# Refining a minibinder against proteasome subunit beta

The target was proteasome subunit beta from Neopterygii.

Target sequence: MLEESTESEWQSEVKTGTTIIAVEFNGGVVLGSDSRVSAGETVVNRVMNKLSLLHDKIYCALSGSAADAQTIAEMVNYQLDVHSIEIGEDPQVRSAATLVKNISYKYKEELSAHLIVAGWDRRGGGQVFVTLNGLLSRQPFAVGGSGSSYVYGFVDAEYQKGMSKEDCQQFVVNTISLAMSRDGSSGGVAYLVTIDEKGAEEKCILGNELPTFYDQ

Starting minibinder: GEEERRRLLRELERRARRILEGFREFFRVIHRMLRGDDDEEEIDREFRRLIDRLPPGALPPILFAAAFRRMEENFPEELTEERLRRLLRRIQ

Modelled complex:
């Protein structure tokens, strides 16, 4: 009688290899992400939007299980919708970030360590919040996901406090493009969301329209 | 129309009542968390205590049921057919 190891029946995990970023500018924030989803080394989706709407002027970037990230975003969206109706005004970015932090605790084994929530509210203007190990921190910018390790030097060299909206958008595009050129787990198209007092603007930038890094 | 809306509402009321009989504390904790008036560490600890007691997969239907109940009790006119259909998919 032959015995065969059940471990020969390997299953590919579906994971988001990820570059995510959010940056404050004078008047708002820009969020950005790549779009690649992989199972093991196989790319299973090249156009996954990893930036999720939480409310009209609040978005998040979550990395890890795509299904769990989408579920968290939907739960938070419904809670914020109800909250805004109850108080008669738009939710604060910090309130959204706190809710994401606490809900994501249940999913901590399925998500990356850094989760980003960013948006605009009347009290604080453009705001970026990042979670790390259950702690919430306000930052002028945050990068996360596997691609972040390839861009730290670029971000340190190129970030300028007080950027204009257009400079911030270009900075985010350049950062994502560099990560996609260097990180095999990041790829696809770049998704951007720009949020200011007037609302949110979503943009998708195709791979052939991204900056090229030819020295490599 | 309105007849379909009332049908969806009755179904959601039945499902939400069943779910929330055991989890009413989530209403209060979510409300306090979003308001931001209270001690954040205490609220975080209380919320995590509630989460730690949940069976696998229970958190989404609880949160959607809590949102439905808050809207039903205070702003029933906001429960449009579209919103009810979205909630019904998430409250089992």

All structures and effects on binding described here were computed, and none was measured.

## Asp44→Pro

The binder's Asp44, in helix 2, formed a salt bridge with the target's Lys101 and a hydrogen bond with its Asn102. Proline here was predicted to be very harmful, and the starting design remained the baseline. The variant could not be placed reliably on the target. Proline lacks a backbone amide hydrogen, so it probably distorted the helix as well as removing the polar contacts.

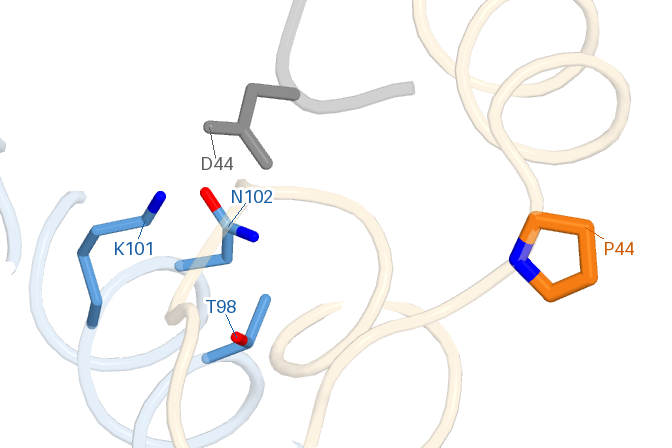
Asp44→Pro overlaid on the baseline pose near target Thr98, Lys101 and Asn102, with the old side chain gray, the new one orange and target residues blue. These views use one predicted model apiece and draw its polar contacts as dashes; the discussion ignores those that don't recur across predictions.

## Asp44→Ser

The next variant replaced the same aspartate, the partner of target Lys101 and Asn102, with serine. This was predicted to improve binding and became the baseline. Serine kept the hydrogen bond to Asn102, while the binder's Glu41 took over the salt bridge to Lys101 and its Glu40 gained contact with target Thr98. The smaller side chain may have let these neighbors settle closer.

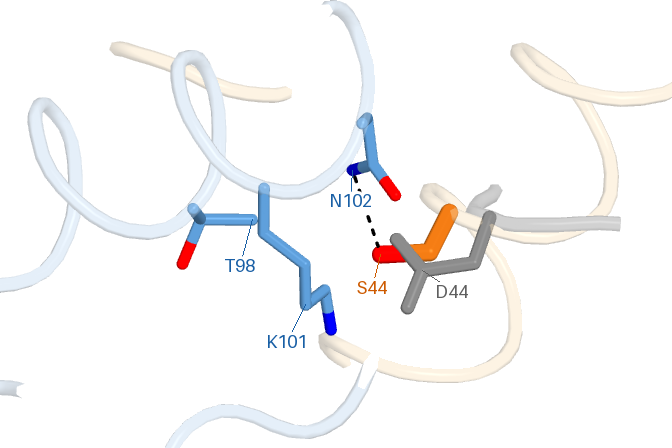
Asp44→Ser beside target Thr98, Lys101 and Asn102.

## His31→Leu

In binder helix 1, His31 only grazed the target's His83 and Glu86. Leucine was predicted to impair binding severely and was dropped. No dependable binding mode emerged. A polar side chain may suit this spot, but such faint contacts did not explain so large an effect.

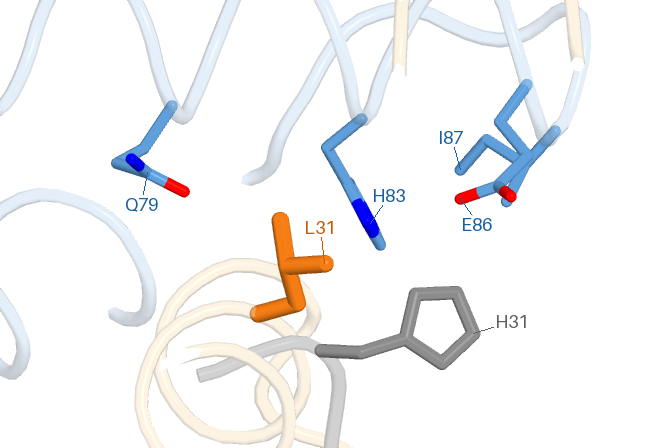
His31→Leu overlaid on the baseline pose near target Gln79, His83, Glu86 and Ile87.

## Glu40→Gln, Ile51→Tyr and Pro60→Met

In binder helix 2, Glu40 paired with target Arg94 and hydrogen-bonded to Thr98, while Ile51 lay against target Lys106. The binder's Pro60, in helix 3, rested on target Thr71 and Met75. Together, the changes were predicted to be harmless but no better, so the baseline stood.

Gln40 kept Thr98 but lost the salt bridge, and Met60 touched only Met75. Tyr51 added contacts with target Ile103 and Tyr105, including a hydrogen bond to the Ile103 backbone. Gains and losses may have canceled.

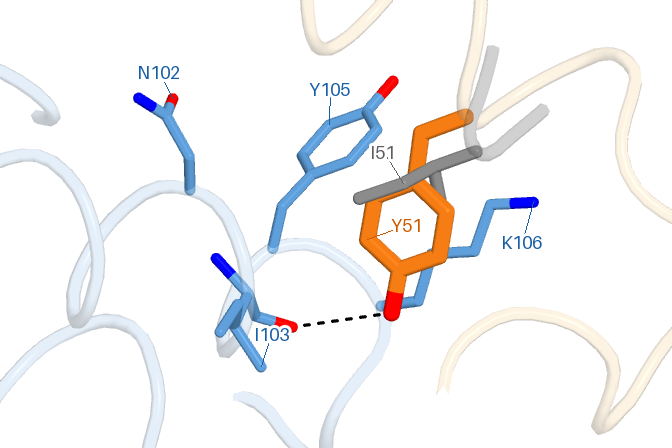
Ile51→Tyr beside target Asn102, Ile103, Tyr105 and Lys106.

## Leu34→Phe

The binder's Leu34, in helix 1, nestled among target Gln79, Leu80, His83, Ser95 and Leu99, with a backbone hydrogen bond to Ser95. The prediction for phenylalanine was a large loss of binding, and leucine stayed. The variant's position on the target became uncertain. Although also hydrophobic, the rigid ring probably fitted this niche poorly.

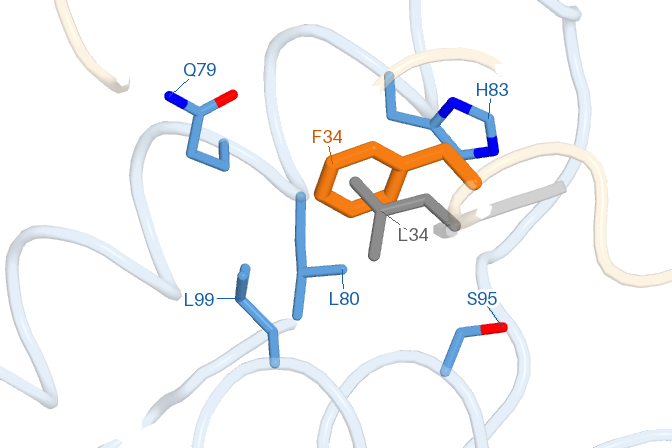
Leu34→Phe among target Gln79, Leu80, His83, Ser95 and Leu99.

## Asn74→His, Leu87→Ala and Arg90→Gly

The binder's Asn74, in helix 3, brushed target Glu86. In its helix 4, Leu87 leaned on target Tyr78, and Arg90 touched target Thr71 and formed a salt bridge with Glu74. The combination was predicted to be helpful, and all three changes entered the baseline.

Ala87 still touched Tyr78, but His74 and Gly90 made no lasting target contact. The binder's Arg86 lost its own salt bridge to Glu74 while gaining contacts with target Asn77 and Tyr78, and binder Arg83 gained a backbone hydrogen bond with Tyr78. Smaller side chains may have let helix 4 reseat, though no single change could be credited.

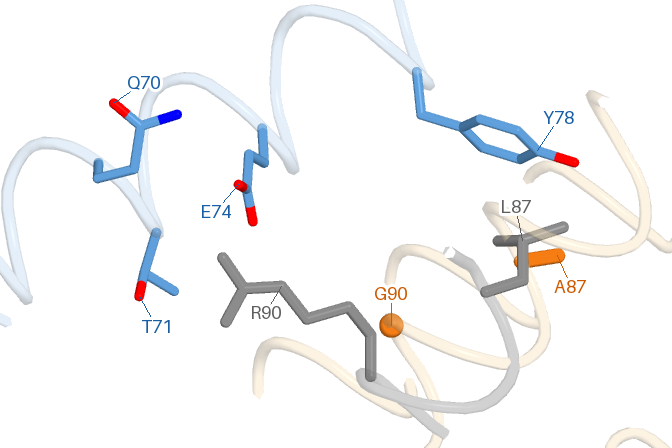
Arg90→Gly and Leu87→Ala near target Gln70, Thr71, Glu74 and Tyr78.

## Ser44→Asp

The binder's Ser44 hydrogen-bonded to target Asn102, and this variant restored the original aspartate. The reversal was predicted to be neutral, and serine was retained. Aspartate kept the hydrogen bond and recovered the salt bridge to target Lys101. Serine's earlier advantage thus seemed to depend on the rest of the design, with either small polar residue now adequate.

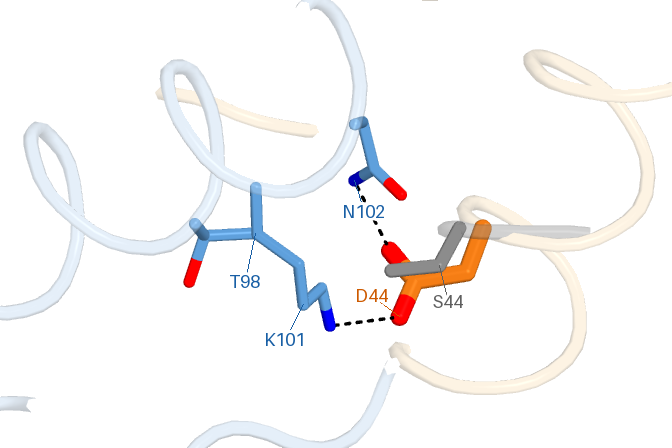
Ser44→Asp beside target Thr98, Lys101 and Asn102.

## Leu34→Met, Leu54→Arg and Phe64→Leu

The binder's Leu34 sat against target Leu80, His83, Ser95 and Leu99. Its loop residue Leu54 made a backbone hydrogen bond with target Lys106, and its Phe64, in helix 3, covered target Glu74, Met75 and Tyr78. This set was predicted to be very harmful and was discarded.

No reliable complex was obtained. Two hydrophobic contacts had been reshaped and a positive charge placed near a lysine, and any of these could have been responsible.

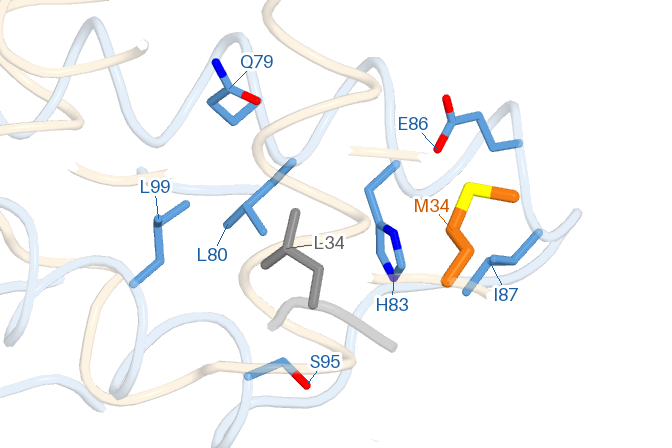
Leu34→Met overlaid on the baseline pose near target Leu80, His83, Ser95 and Leu99.

## Arg35→Leu

Arg35, in binder helix 1, had only marginal contact with target His83. With leucine there, binding was predicted to be greatly impaired, so arginine remained. The variant found no well-defined placement. The lost contact was too minor to account for this, although an exposed hydrophobic group may have been unfavorable.

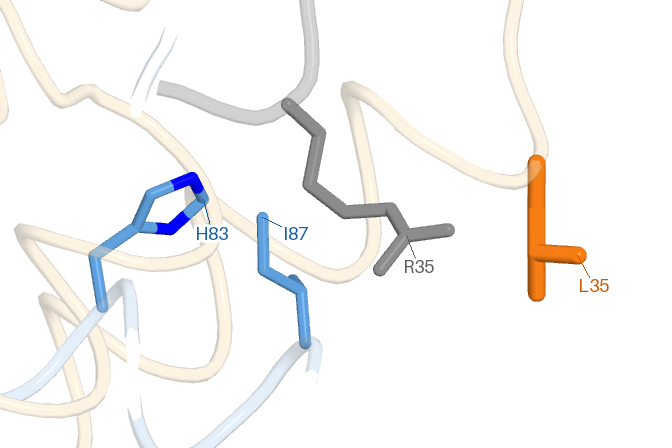
Arg35→Leu overlaid on the baseline pose near target His83 and Ile87.

## Leu63→Met

In binder helix 3, Leu63 touched target Met75 and Ile103 and made a backbone hydrogen bond with Gln79. Methionine was predicted to improve binding and was carried forward. It preserved those interactions and also lay against Gln79. Elsewhere, binder Arg83 gained packing against target Tyr78, while binder Leu59 lost target Lys106. The longer, flexible side chain probably followed this largely hydrophobic surface more closely.

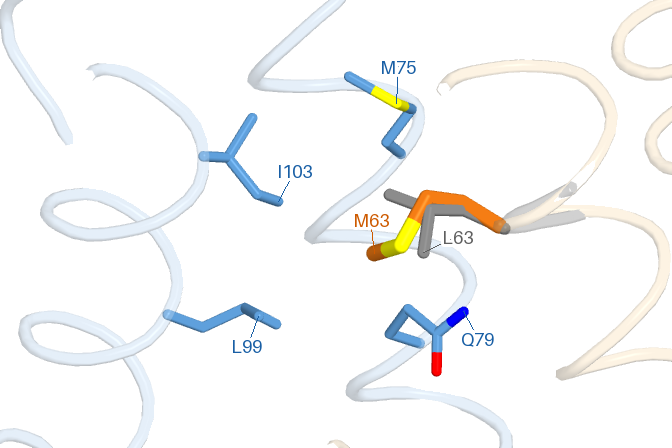
Leu63→Met among target Met75, Gln79, Leu99 and Ile103.

## Arg83→Glu

The binder's Arg83, in helix 4, lay along target Tyr78, shared a backbone hydrogen bond with it and formed a salt bridge with target Asp81. Reversing the charge was predicted to be harmful, and the baseline was kept. Glu83 scarcely reached Tyr78. The binder's Arg86 picked up Asp81, but this apparently did not make up for the lost contacts and an acid placed near another acid.

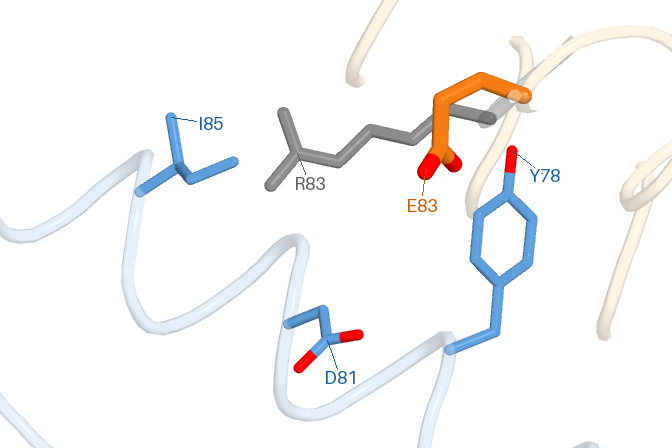
Arg83→Glu near target Tyr78, Asp81 and Ile85.

## Ala67→Val

Ala67, in binder helix 3, fitted against target Tyr78 and Val82. Valine was predicted to impair binding and was not adopted. It added contact with target Gln79, but the binder's Arg83 no longer lay against Tyr78. Valine's branched side chain is less suited to helices and may have crowded a closely fitting spot.

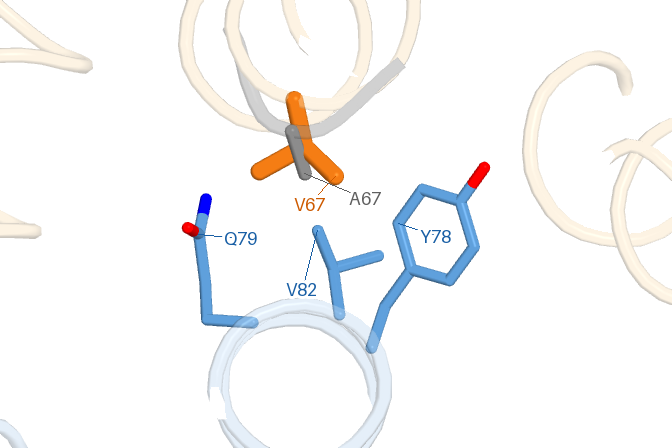
Ala67→Val against target Tyr78, Gln79 and Val82.

## Leu34→Ser

The binder's Leu34 still contacted target Leu80, His83, Ser95 and Leu99. Serine in its place was predicted to be highly harmful, leaving the baseline unchanged. The modelled complex was unreliable. A small polar group probably could not fill the niche, and alongside the phenylalanine result, this suggested that both shape and hydrophobicity mattered.

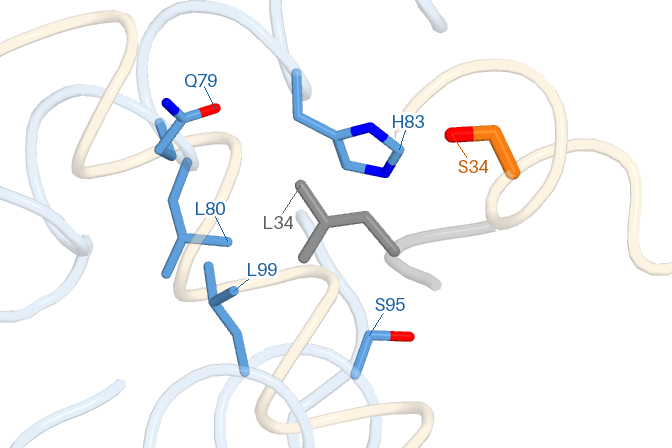
Leu34→Ser overlaid on the baseline pose near target Leu80, His83, Ser95 and Leu99.

## Ile51→Val

In binder helix 2, Ile51 touched target Tyr105 and made a backbone hydrogen bond with Lys106. Shortening it to valine was predicted to be harmless, with no gain, and isoleucine stayed. Val51 rested on Lys106 instead. Binder Leu59 also regained Lys106, and binder Glu40 paired with target Lys101. As the earlier tyrosine-containing variant had hinted, this position seemed to tolerate different sizes.

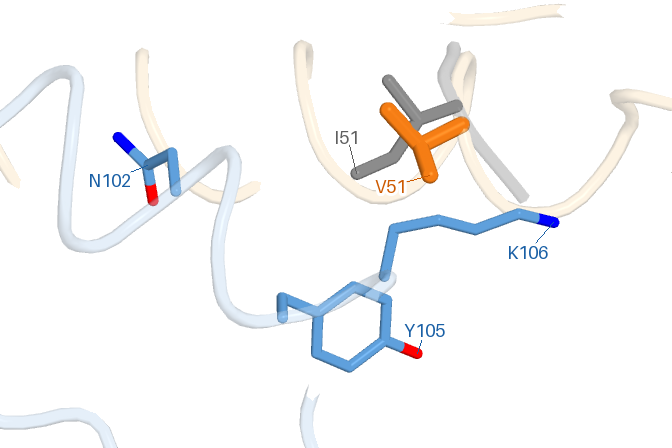
Ile51→Val near target Asn102, Tyr105 and Lys106.

## Phe64→Val

The ring of the binder's Phe64 spanned target Glu74, Met75 and Tyr78. A large drop in binding was predicted for valine, which was rejected. The variant had no trustworthy placement. Valine was probably too short to cover this patch, a reading consistent with the earlier combination containing Phe64→Leu.

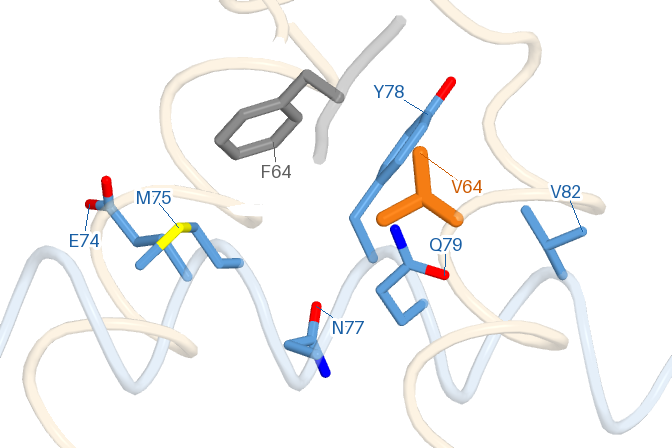
Phe64→Val overlaid on the baseline pose near target Glu74, Met75 and Tyr78.

## Phe68→Tyr

Phe68, in binder helix 3, made only glancing contact with target Tyr78. Adding a hydroxyl was predicted to be helpful, and this variant became the baseline. Tyr68 stayed just as peripheral. The binder's Ala67 gained contact with target Gln79, while binder Ile30, His31 and Met33 lost contacts with target Gln79, Glu86 and Leu99, respectively. These shifts did not clearly explain the gain, which may have been indirect.

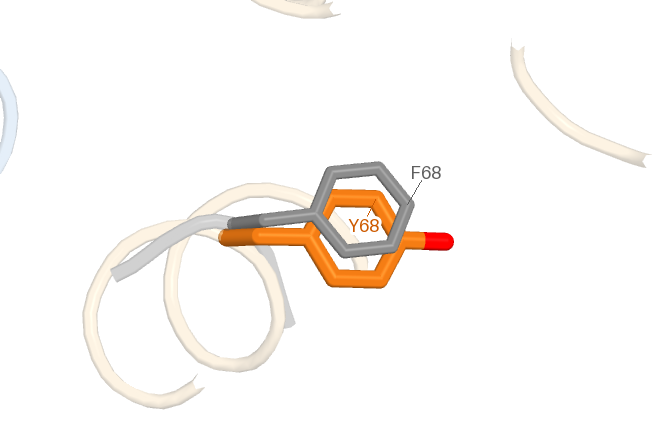
Close-up of Phe68→Tyr, with no target residue near enough to be drawn.

## Arg48→Leu

In binder helix 2, Arg48 lay against target Tyr105 and hydrogen-bonded to Asn102 and the backbone of Gly134, while sitting close to the like-charged Lys101. Leucine was predicted to impair binding sharply and was not kept. The variant could not be positioned with any certainty. Arginine's reach and hydrogen bonds probably outweighed any repulsion from the lysine.

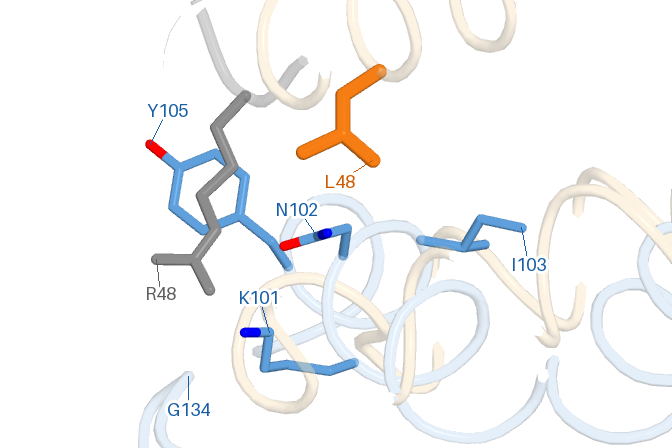
Arg48→Leu overlaid on the baseline pose near target Lys101, Asn102, Tyr105 and Gly134.

## Leu34→Arg

In this baseline, the binder's Leu34 contacted only target His83. Arginine here was predicted to be very harmful, so leucine was retained. No credible binding mode remained. Even with leucine's contacts reduced, a long, charged side chain probably suited the partly hydrophobic niche poorly.

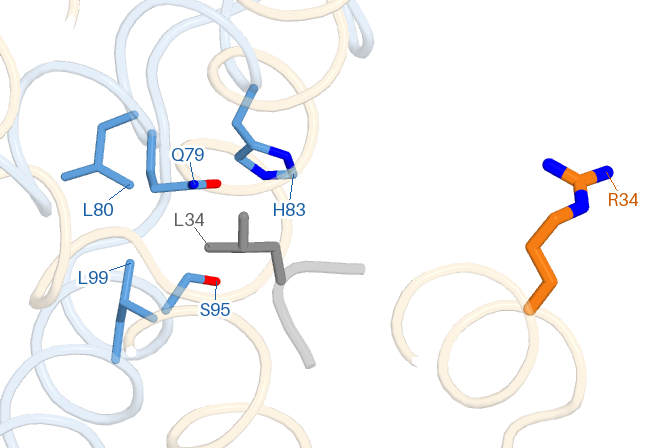
Leu34→Arg overlaid on the baseline pose near target Leu80, His83, Ser95 and Leu99.

## The final design

The best design carried Asp44→Ser, Leu63→Met, Phe68→Tyr, Asn74→His, Leu87→Ala and Arg90→Gly. It was predicted to bind far better than the starting design, with a confidently modelled interface.

Final sequence: GEEERRRLLRELERRARRILEGFREFFRVIHRMLRGDDDEEEISREFRRLIDRLPPGALPPIMFAAAYRRMEEHFPEELTEERLRRALRGIQ

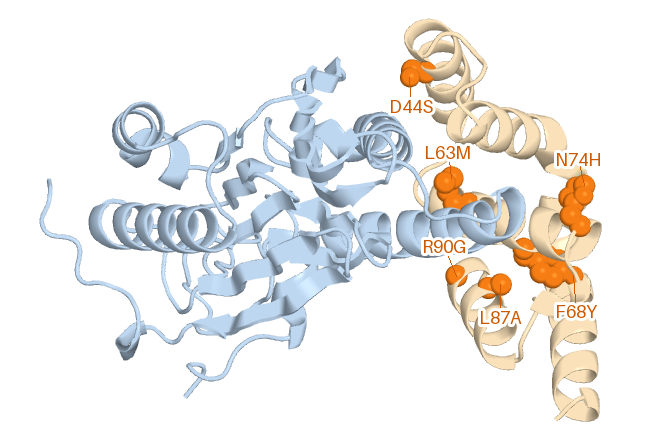
The whole final complex, with the target pale blue, the binder pale orange and side chains that differ from the start shown as orange spheres.

## What this target wants from a binder

The predictions favored well-fitted nonpolar side chains against the target's helices. On the binder, that meant leucine at 34 beside target His83, flexible methionine at 63 across target Met75, Gln79 and Ile103, phenylalanine at 64 over target Met75 and Tyr78, and small alanine at 67 against target Tyr78 and Val82.

Around these, they favored arginine at binder position 48, reaching target Asn102, Tyr105 and Gly134, and at 83, facing target Tyr78 and Asp81. Binder position 44 suited a small hydrogen-bonding partner for target Asn102, while 51 appeared flexible in size. Tyr68 was favored for unclear reasons, and His74, Ala87 and Gly90 were supported only as a group.

The predictions argued against replacing the binder's Leu34 or Arg48, shrinking Phe64, enlarging Ala67 to valine, or placing proline at 44 or an acid at 83. Leucine at binder positions 31 and 35 was also strongly disfavored, so a residue with little target contact was not necessarily free to change.